Designing a minibinder against Winkia gamma-glutamylcyclotransferase

The target is a gamma-glutamylcyclotransferase from Winkia, and the binder is a helical protein of 78 residues.

Target sequence: METTYRPFFVYGTLRPGETNNEAILGSHVEETAPAILHGYRLLLTPSYPMAVPTKDQGSQILGEIIYVARENFESILEDMDELEGYWGEGSSENLYTRVIARPALANGPRAGKEVETYLYVATQNALEQNASYTCPSSTGDWTKREQDFSE

Starting binder: MDLDKLTIPELYALYLEEHGMAILDGQQEAIVKNHMRIFAMYMRKAGETDDEKQKEAYEKAAHVDLKPAVEFLMAVNQ

Predicted complex (target, then binder):
């Protein structure tokens, strides 16, 4: 069964410059565009962030939309799912779940335009596993996490 | 010691040498198991490819993820 092609919105360890980006996405990236995802808040752990939905539409996460080559999409999706601990819709073992979201481009001539992407969202499992080691991000930006761990 | 070059069993053995029999609570255990899962994933993928650059990228990613797990274990049991 083929899954519909969509780019990915990444906001943590898969962002450009991160080791998981090199390992999973590598040379298969065709375009990267800065983007903002509204209606989600960013929670930090020492090792990775978690995105969770919120009713506060002013809450946002900063990241990138990653467009991958179509011929590599299916294998990349499988790798992304495995990395994120997503085993299929409804699985009780899911650490993250894959959803469709509409982040908006952050800059350039298309700033403000929404793009339909895949997004990995923390499940209750992820929240419970990390509860004692989680803090909210003041910026919504994983790359600025140091200021939330110390002043 | 170069933690970046240790396998999961070696890291666990190092942990036991440093701290004896550590007792992890449920959250700590789940965190460690998730890091070990990701290490195993990347090492499997490194073994499956003939591309030298890709193999190196997978091995690097495996070890980058594993180091925080060992540091976490050492910190919570000091």
């Amino acid at each position: 069964m083929e899954t519909t092609y969509r780019p990915f919105f990444v906001y943590g360890t898969l962002r450009p410059g991160e080791t998981n980006n090199e390992a999973i996405l590598g040379s298969h990236v065709e375009e990267t565009a800065p983007a903002i995802l509204h209606g989600y808040r960013l929670l930090l752990t020492p090792s990775y962030p978690m995105a969770v939905p919120t009713k506060d539409q002013g809450s946002q996460i900063l990241g990138e939309i990653i467009y991958v080559a179509r011929e590599n999409f299916e294998s990349i999706l499988e790798d992304m799912d495995e990395l994120e601990g997503y085993w299929g819709e409804g699985s009780s073992e899911n650490l993250y779940t894959r959803v469709i979201a509409r982040p908006a481009l952050a800059n350039g001539p298309r700033a403000g335009k929404e793009v339909e992407t895949y997004l990995y969202v923390a499940t209750q499992n992820a929240l419970e596993q990390n509860a004692s080691y989680t803090c909210p991000s003041s910026t919504g930006d994983w790359t600025k996490r140091e200021q939330d761990f110390s002043e | 010691m170069d933690l970046d070059k240790l396998t999961i069993p070696e890291l666990y053995a190092l942990y036991l040498e440093e701290h004896g029999m550590a007792i992890l609570d449920g959250q700590q255990e789940a965190i460690v198991k998730n890091h070990m899962r990701i290490f195993a994933m990347y090492m499997r993928k490194a073994g499956e490819t003939d591309d030298e650059k890709q193999k190196e990228a997978y091995e690097k990613a495996a070890h980058v993820d594993l180091k925080p797990a060992v540091e976490f274990l050492m910190a919570v049991n000091q």

The target's site includes a helical stretch from T19 to I24, an acidic patch where D79 and E82 adjoin the nonpolar L83, and a segment from E128 to Y133. The binder's second helix spans these regions, while its third lies mainly against target T19 and A23. All structures and outcomes here are computational predictions, not assay measurements.

Every mutation is in the binder, and each variant is built on and compared with the best design so far, called the incumbent.

The first variant, M41F with Y42F, is predicted to bind about as well as the starting design. F41 trades target L83 for I24 and D79 while staying against E82. F42 lacks the hydroxyl that hydrogen bonded to target N20, but packs there instead. Nonpolar rings seem tolerated, and the incumbent stays.

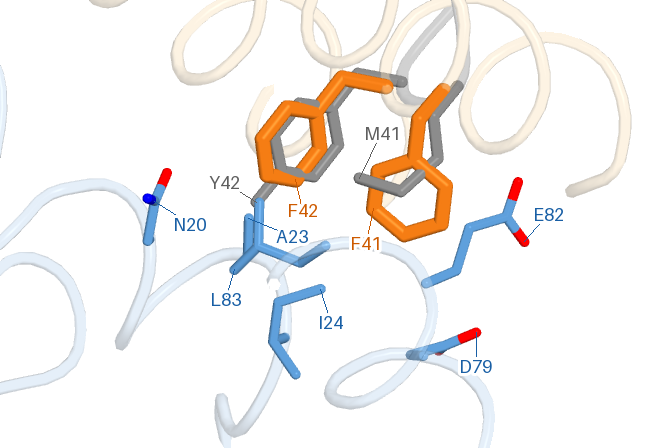
M41F and Y42F near target N20, I24, E82 and L83, with old side chains gray, new ones orange and target residues blue. Only one of the repeated predictions is pictured each time, with dashes for its possible hydrogen bonds; the text counts only contacts that most of the models share.

H35S with A57F is also computed to be neutral. The short serine loses the hydrogen bond to target S47, and binder Q28 loses its bond to Y133. On the third helix, F57 rests against target E22, where alanine only grazed A23. Gain and loss may cancel, or both may matter little.

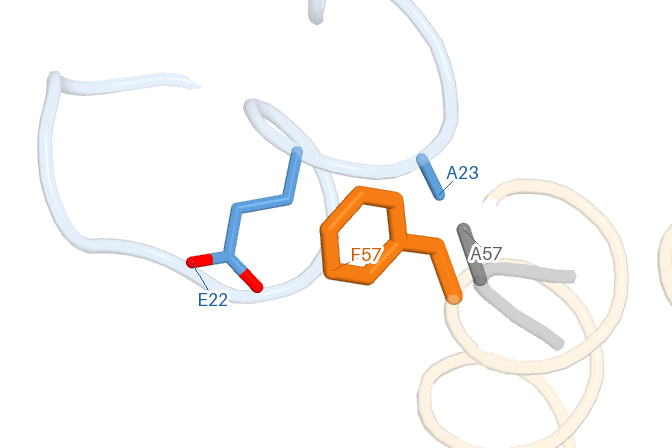
A57F beside target E22 and A23.

Combining A57V and K60Q leaves predicted binding essentially unchanged. Valine lies against target E22 and A23, while glutamine gives up the lysine's faint contact with T19 and E22. Neither mutation is kept.

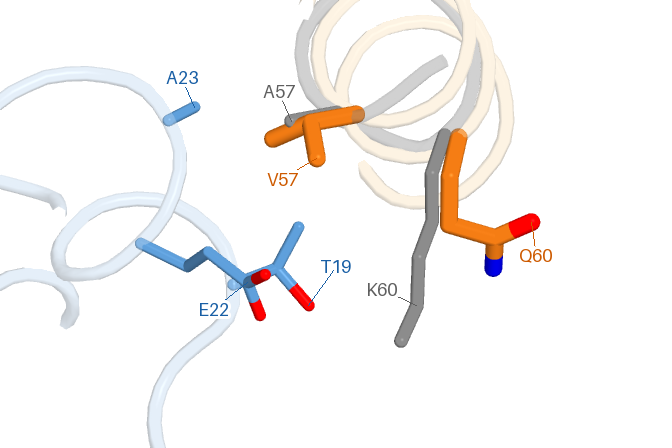
A57V and K60Q with target T19, E22 and A23.

R37Q with K60T is predicted to bind worse. Binder R37 hydrogen bonds to the backbone of target E82 and L83 and leans on W87, a setting suited to arginine's long reach and flat, charged tip. Glutamine holds none of these contacts. T60 still brushes target T19, so the arginine is the likelier source of the loss.

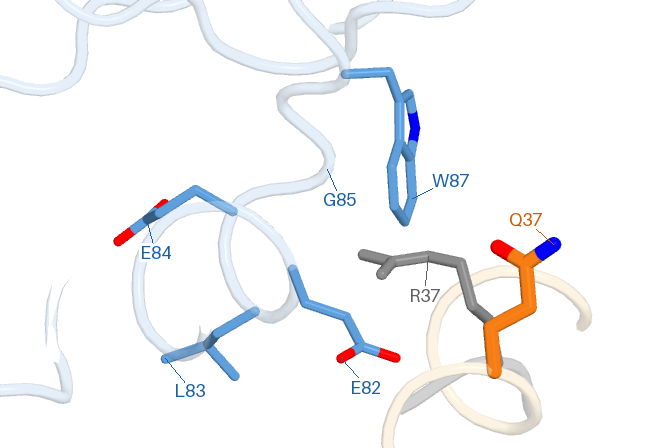
R37Q near target E82, L83 and W87.

The pair K60R and A61L is computed to be unfavorable. R60 finds no lasting partner, and L61 only skims target T19 and A23. Nearby, binder Q54 loses its hydrogen bond to the A23 backbone and V64 leaves T19, suggesting that added bulk unseats the third helix.

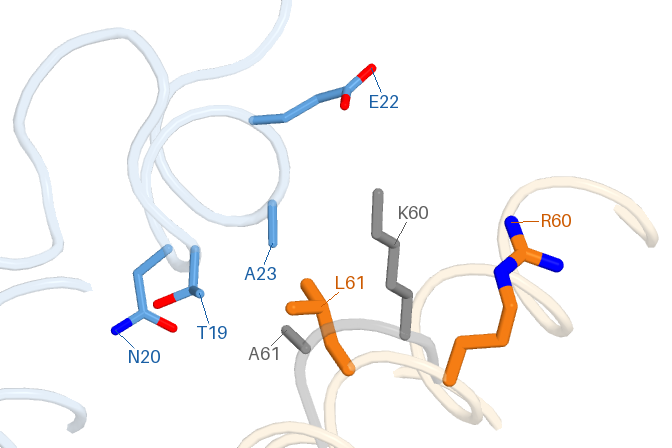
K60R and A61L facing target T19, N20, E22 and A23.

M41K with Y58F is predicted to bind far worse. In the incumbent, M41 lies on target E82 and L83, and Y58 on A23. The variant has no reliable placement, so its contacts cannot be read. A charge beside the nonpolar L83 could be costly, as could the missing tyrosine hydroxyl.

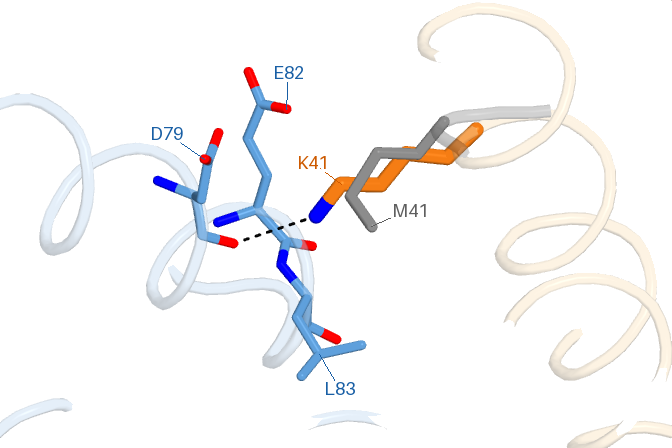
M41K with target D79, E82 and L83.

Introducing I31N and R37N is computed to be unfavorable. N31 drops the isoleucine's packing on target Y133 and only grazes N130, while N37 appears too short to replace the arginine. A new hydrogen bond from binder N34 to target Q129 does not make up the difference.

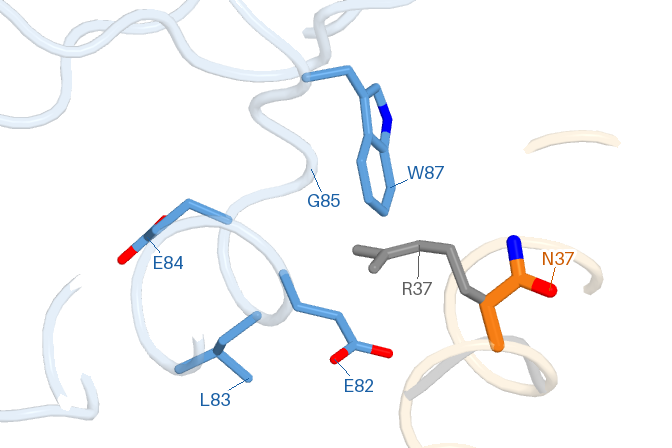
R37N near target E82, L83 and W87.

For I38Y with Y58M, predicted binding is much worse. The new side chains keep the old partners, target L83 and A23 respectively, but binder Q28 and H35 lose their hydrogen bonds to Y133 and S47. A larger ring at 38 may shift the helix, though the contacts do not fully explain so large a drop.

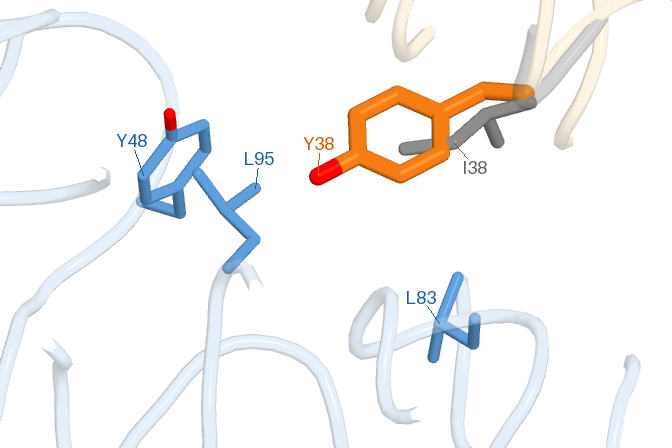
I38Y among target Y48, L83 and L95.

The variant carrying I31S and Q54V is predicted to bind worse. Serine gives up packing on target Y133, and valine has no side-chain donor for the A23 backbone. Binder Q27 swaps its backbone partner from target A131 to E128, and Q28 loses Y133, so this end of the helix seems to settle differently.

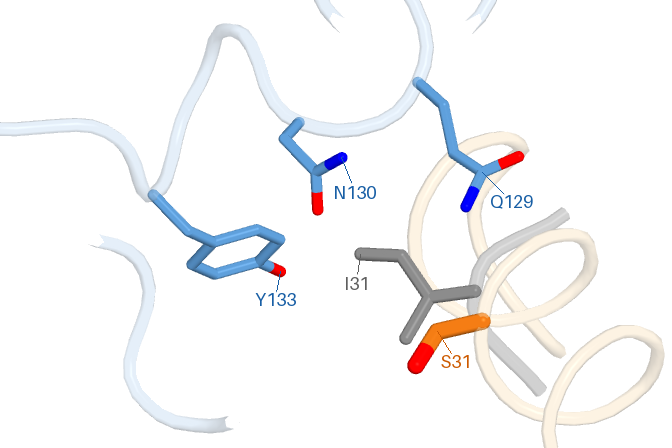
I31S with target Q129, N130 and Y133.

I31L with N34Q is computed to be unfavorable too. Q34 brushes target Y48 and L95 just as asparagine did, but leucine makes no stable contact where isoleucine met Y133. Position 31 thus seems to need a particular shape as well as nonpolar character.

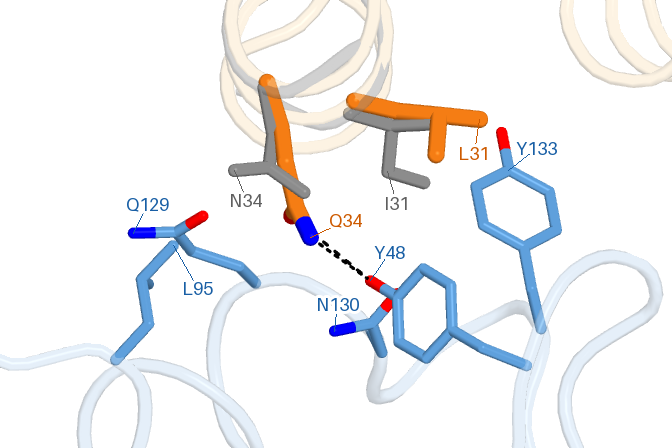
I31L and N34Q with target Y48, L95, Q129 and Y133.

Q27M with Y42H is predicted to bind better and becomes the incumbent. Methionine forfeits the glutamine's hydrogen bonds to target A131 and S132. The smaller H42 keeps the bond to target N20 but sheds the tyrosine's packing on A23, I24 and L83. Binder N34, M41 and A57 gain packing on target L95, D79 and A23 respectively, while H35, I38 and V64 lose contacts. This mixed exchange does not readily explain the gain.

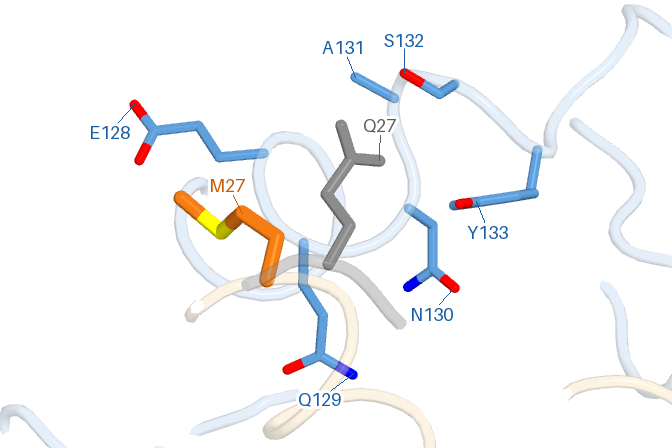
Q27M beside target E128, Q129, A131 and S132.

On this new background, R37L with F72W is computed to be strongly unfavorable. Leucine cannot donate hydrogen bonds to the target's backbone and also loses W87. W72 keeps target Y133 and adds P46, but binder A30 and I31 come away from Q129. The larger ring's extra contact does not rescue the variant.

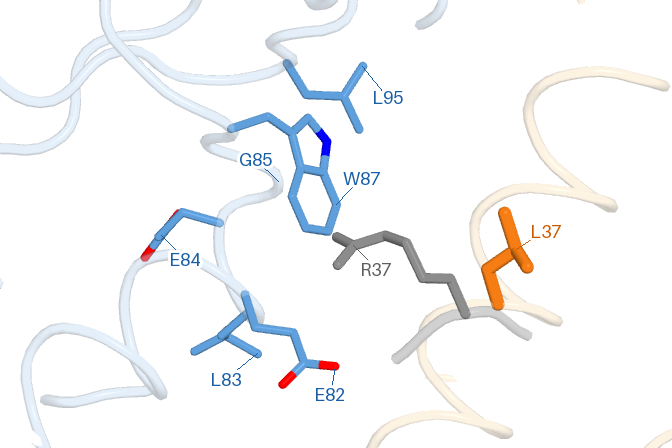
R37L near target E82, L83 and W87.

R44F with A61V is predicted to bind far worse. Phenylalanine cannot form the arginine's salt bridge with target E82, and valine adds bulk where alanine sits close to T19 and N20. No dependable pose emerges, so either explanation is an inference.

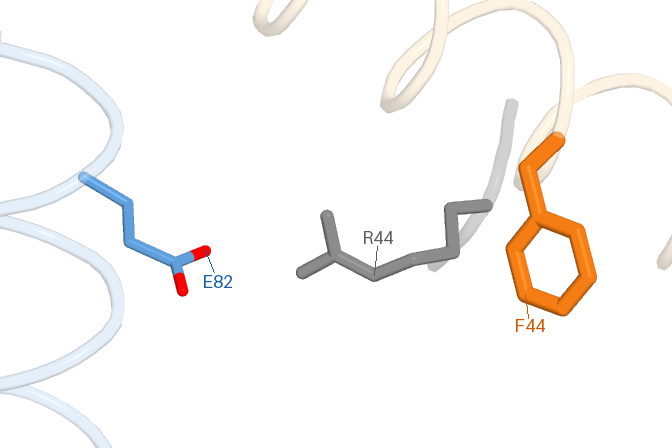
R44F with target E82.

Together, M27Q and F72L are computed to be favorable, and this variant takes over as the incumbent, retaining H42. The restored glutamine again packs on target Q129 and hydrogen bonds to the backbone of A131 and S132 and to the serine's side chain. L72 loses the phenylalanine's contact with target Y133, but binder H35 regains S47 and I38 regains L83. The recovered bonds are a plausible cause, although the smaller leucine may also help the binder settle.

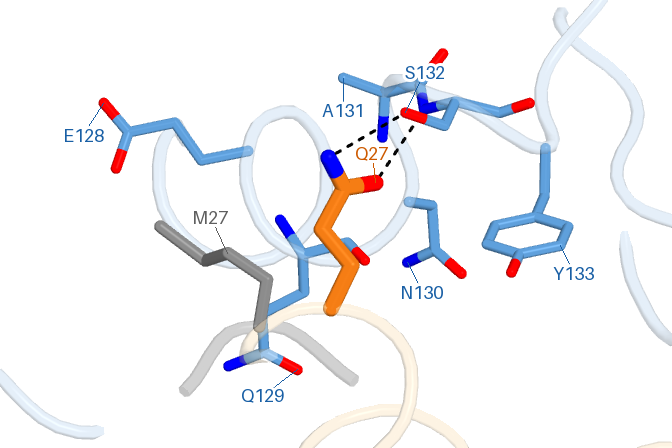
M27Q beside target Q129, A131 and S132.

With R37M and M41K, the binder is predicted to bind much worse. Methionine lacks the arginine's donors, and lysine puts a charge where M41 lay across target D79, E82 and L83. As with the earlier M41K variant, the binder cannot be placed with confidence. Neighboring acids do not appear to make 41 a good place for lysine.

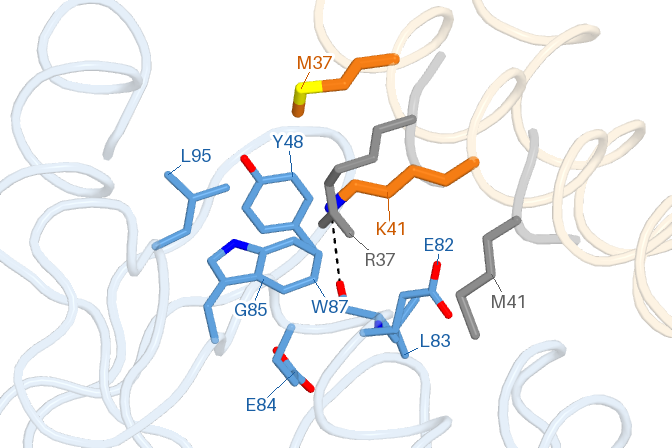
R37M and M41K near target E82, L83 and W87.

R37Q with K60R is computed to be unfavorable. R60 exchanges the lysine's packing on target T19 for a salt bridge with E22. However, Q37 again loses the backbone bonds and W87, and binder I38 leaves L83. The new charge pair apparently cannot replace those contacts.

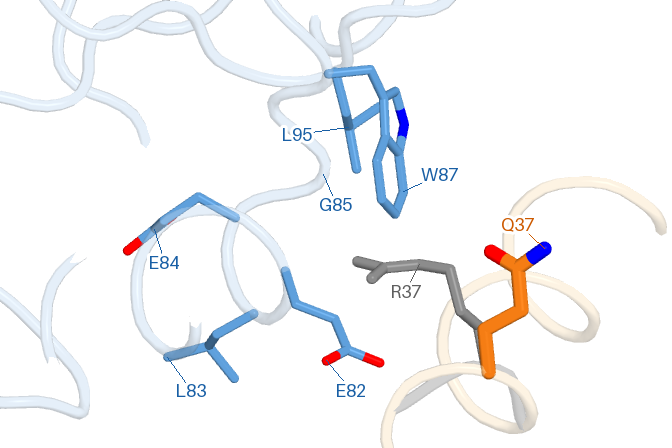
R37Q with target E82, L83 and W87.

The best design overall is the incumbent made by M27Q and F72L. Since position 27 has reverted, it differs from the start only by Y42H and F72L, neither tested alone. It is predicted to bind far better than the starting design, with a confidently modelled interface.

Final binder: MDLDKLTIPELYALYLEEHGMAILDGQQEAIVKNHMRIFAMHMRKAGETDDEKQKEAYEKAAHVDLKPAVELLMAVNQ

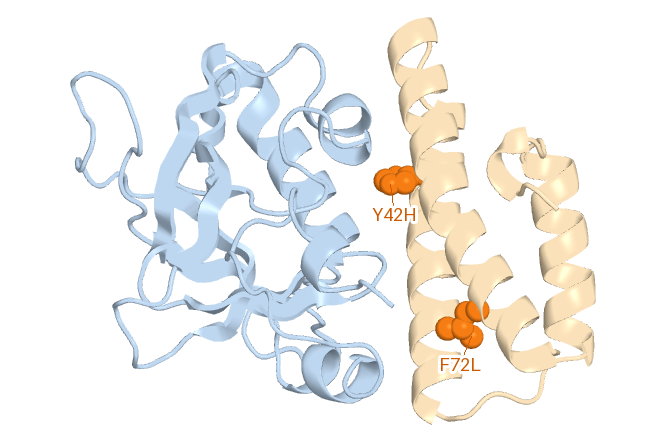
The final complex, with the target pale blue, the binder pale orange and the side chains that differ from the start as orange spheres.

The predictions favor an interface carried by the binder's second helix. Arginine at 37 has the strongest support, since every variant replacing it is predicted to bind worse, though always alongside another mutation. Isoleucine at 31 suits target Y133, isoleucine at 38 suits L83, and position 41 favors an uncharged, nonpolar side chain. Around this packing, the favored design uses binder Q27 and H42 to hydrogen bond with target S132 and N20, and binder R44 and K45 to pair with target E82 and D79.

On the third helix, the predictions favor keeping tyrosine at 58 against target A23 and I24 and a small alanine at 61. Leucine is acceptable at 72, and enlarging 57 brings no evident benefit. They argue against lysine at 41, aromatic rings at 38 or 44, extra bulk at 61 or 72, and giving up R37 or I31 for a new contact at the edge of the site.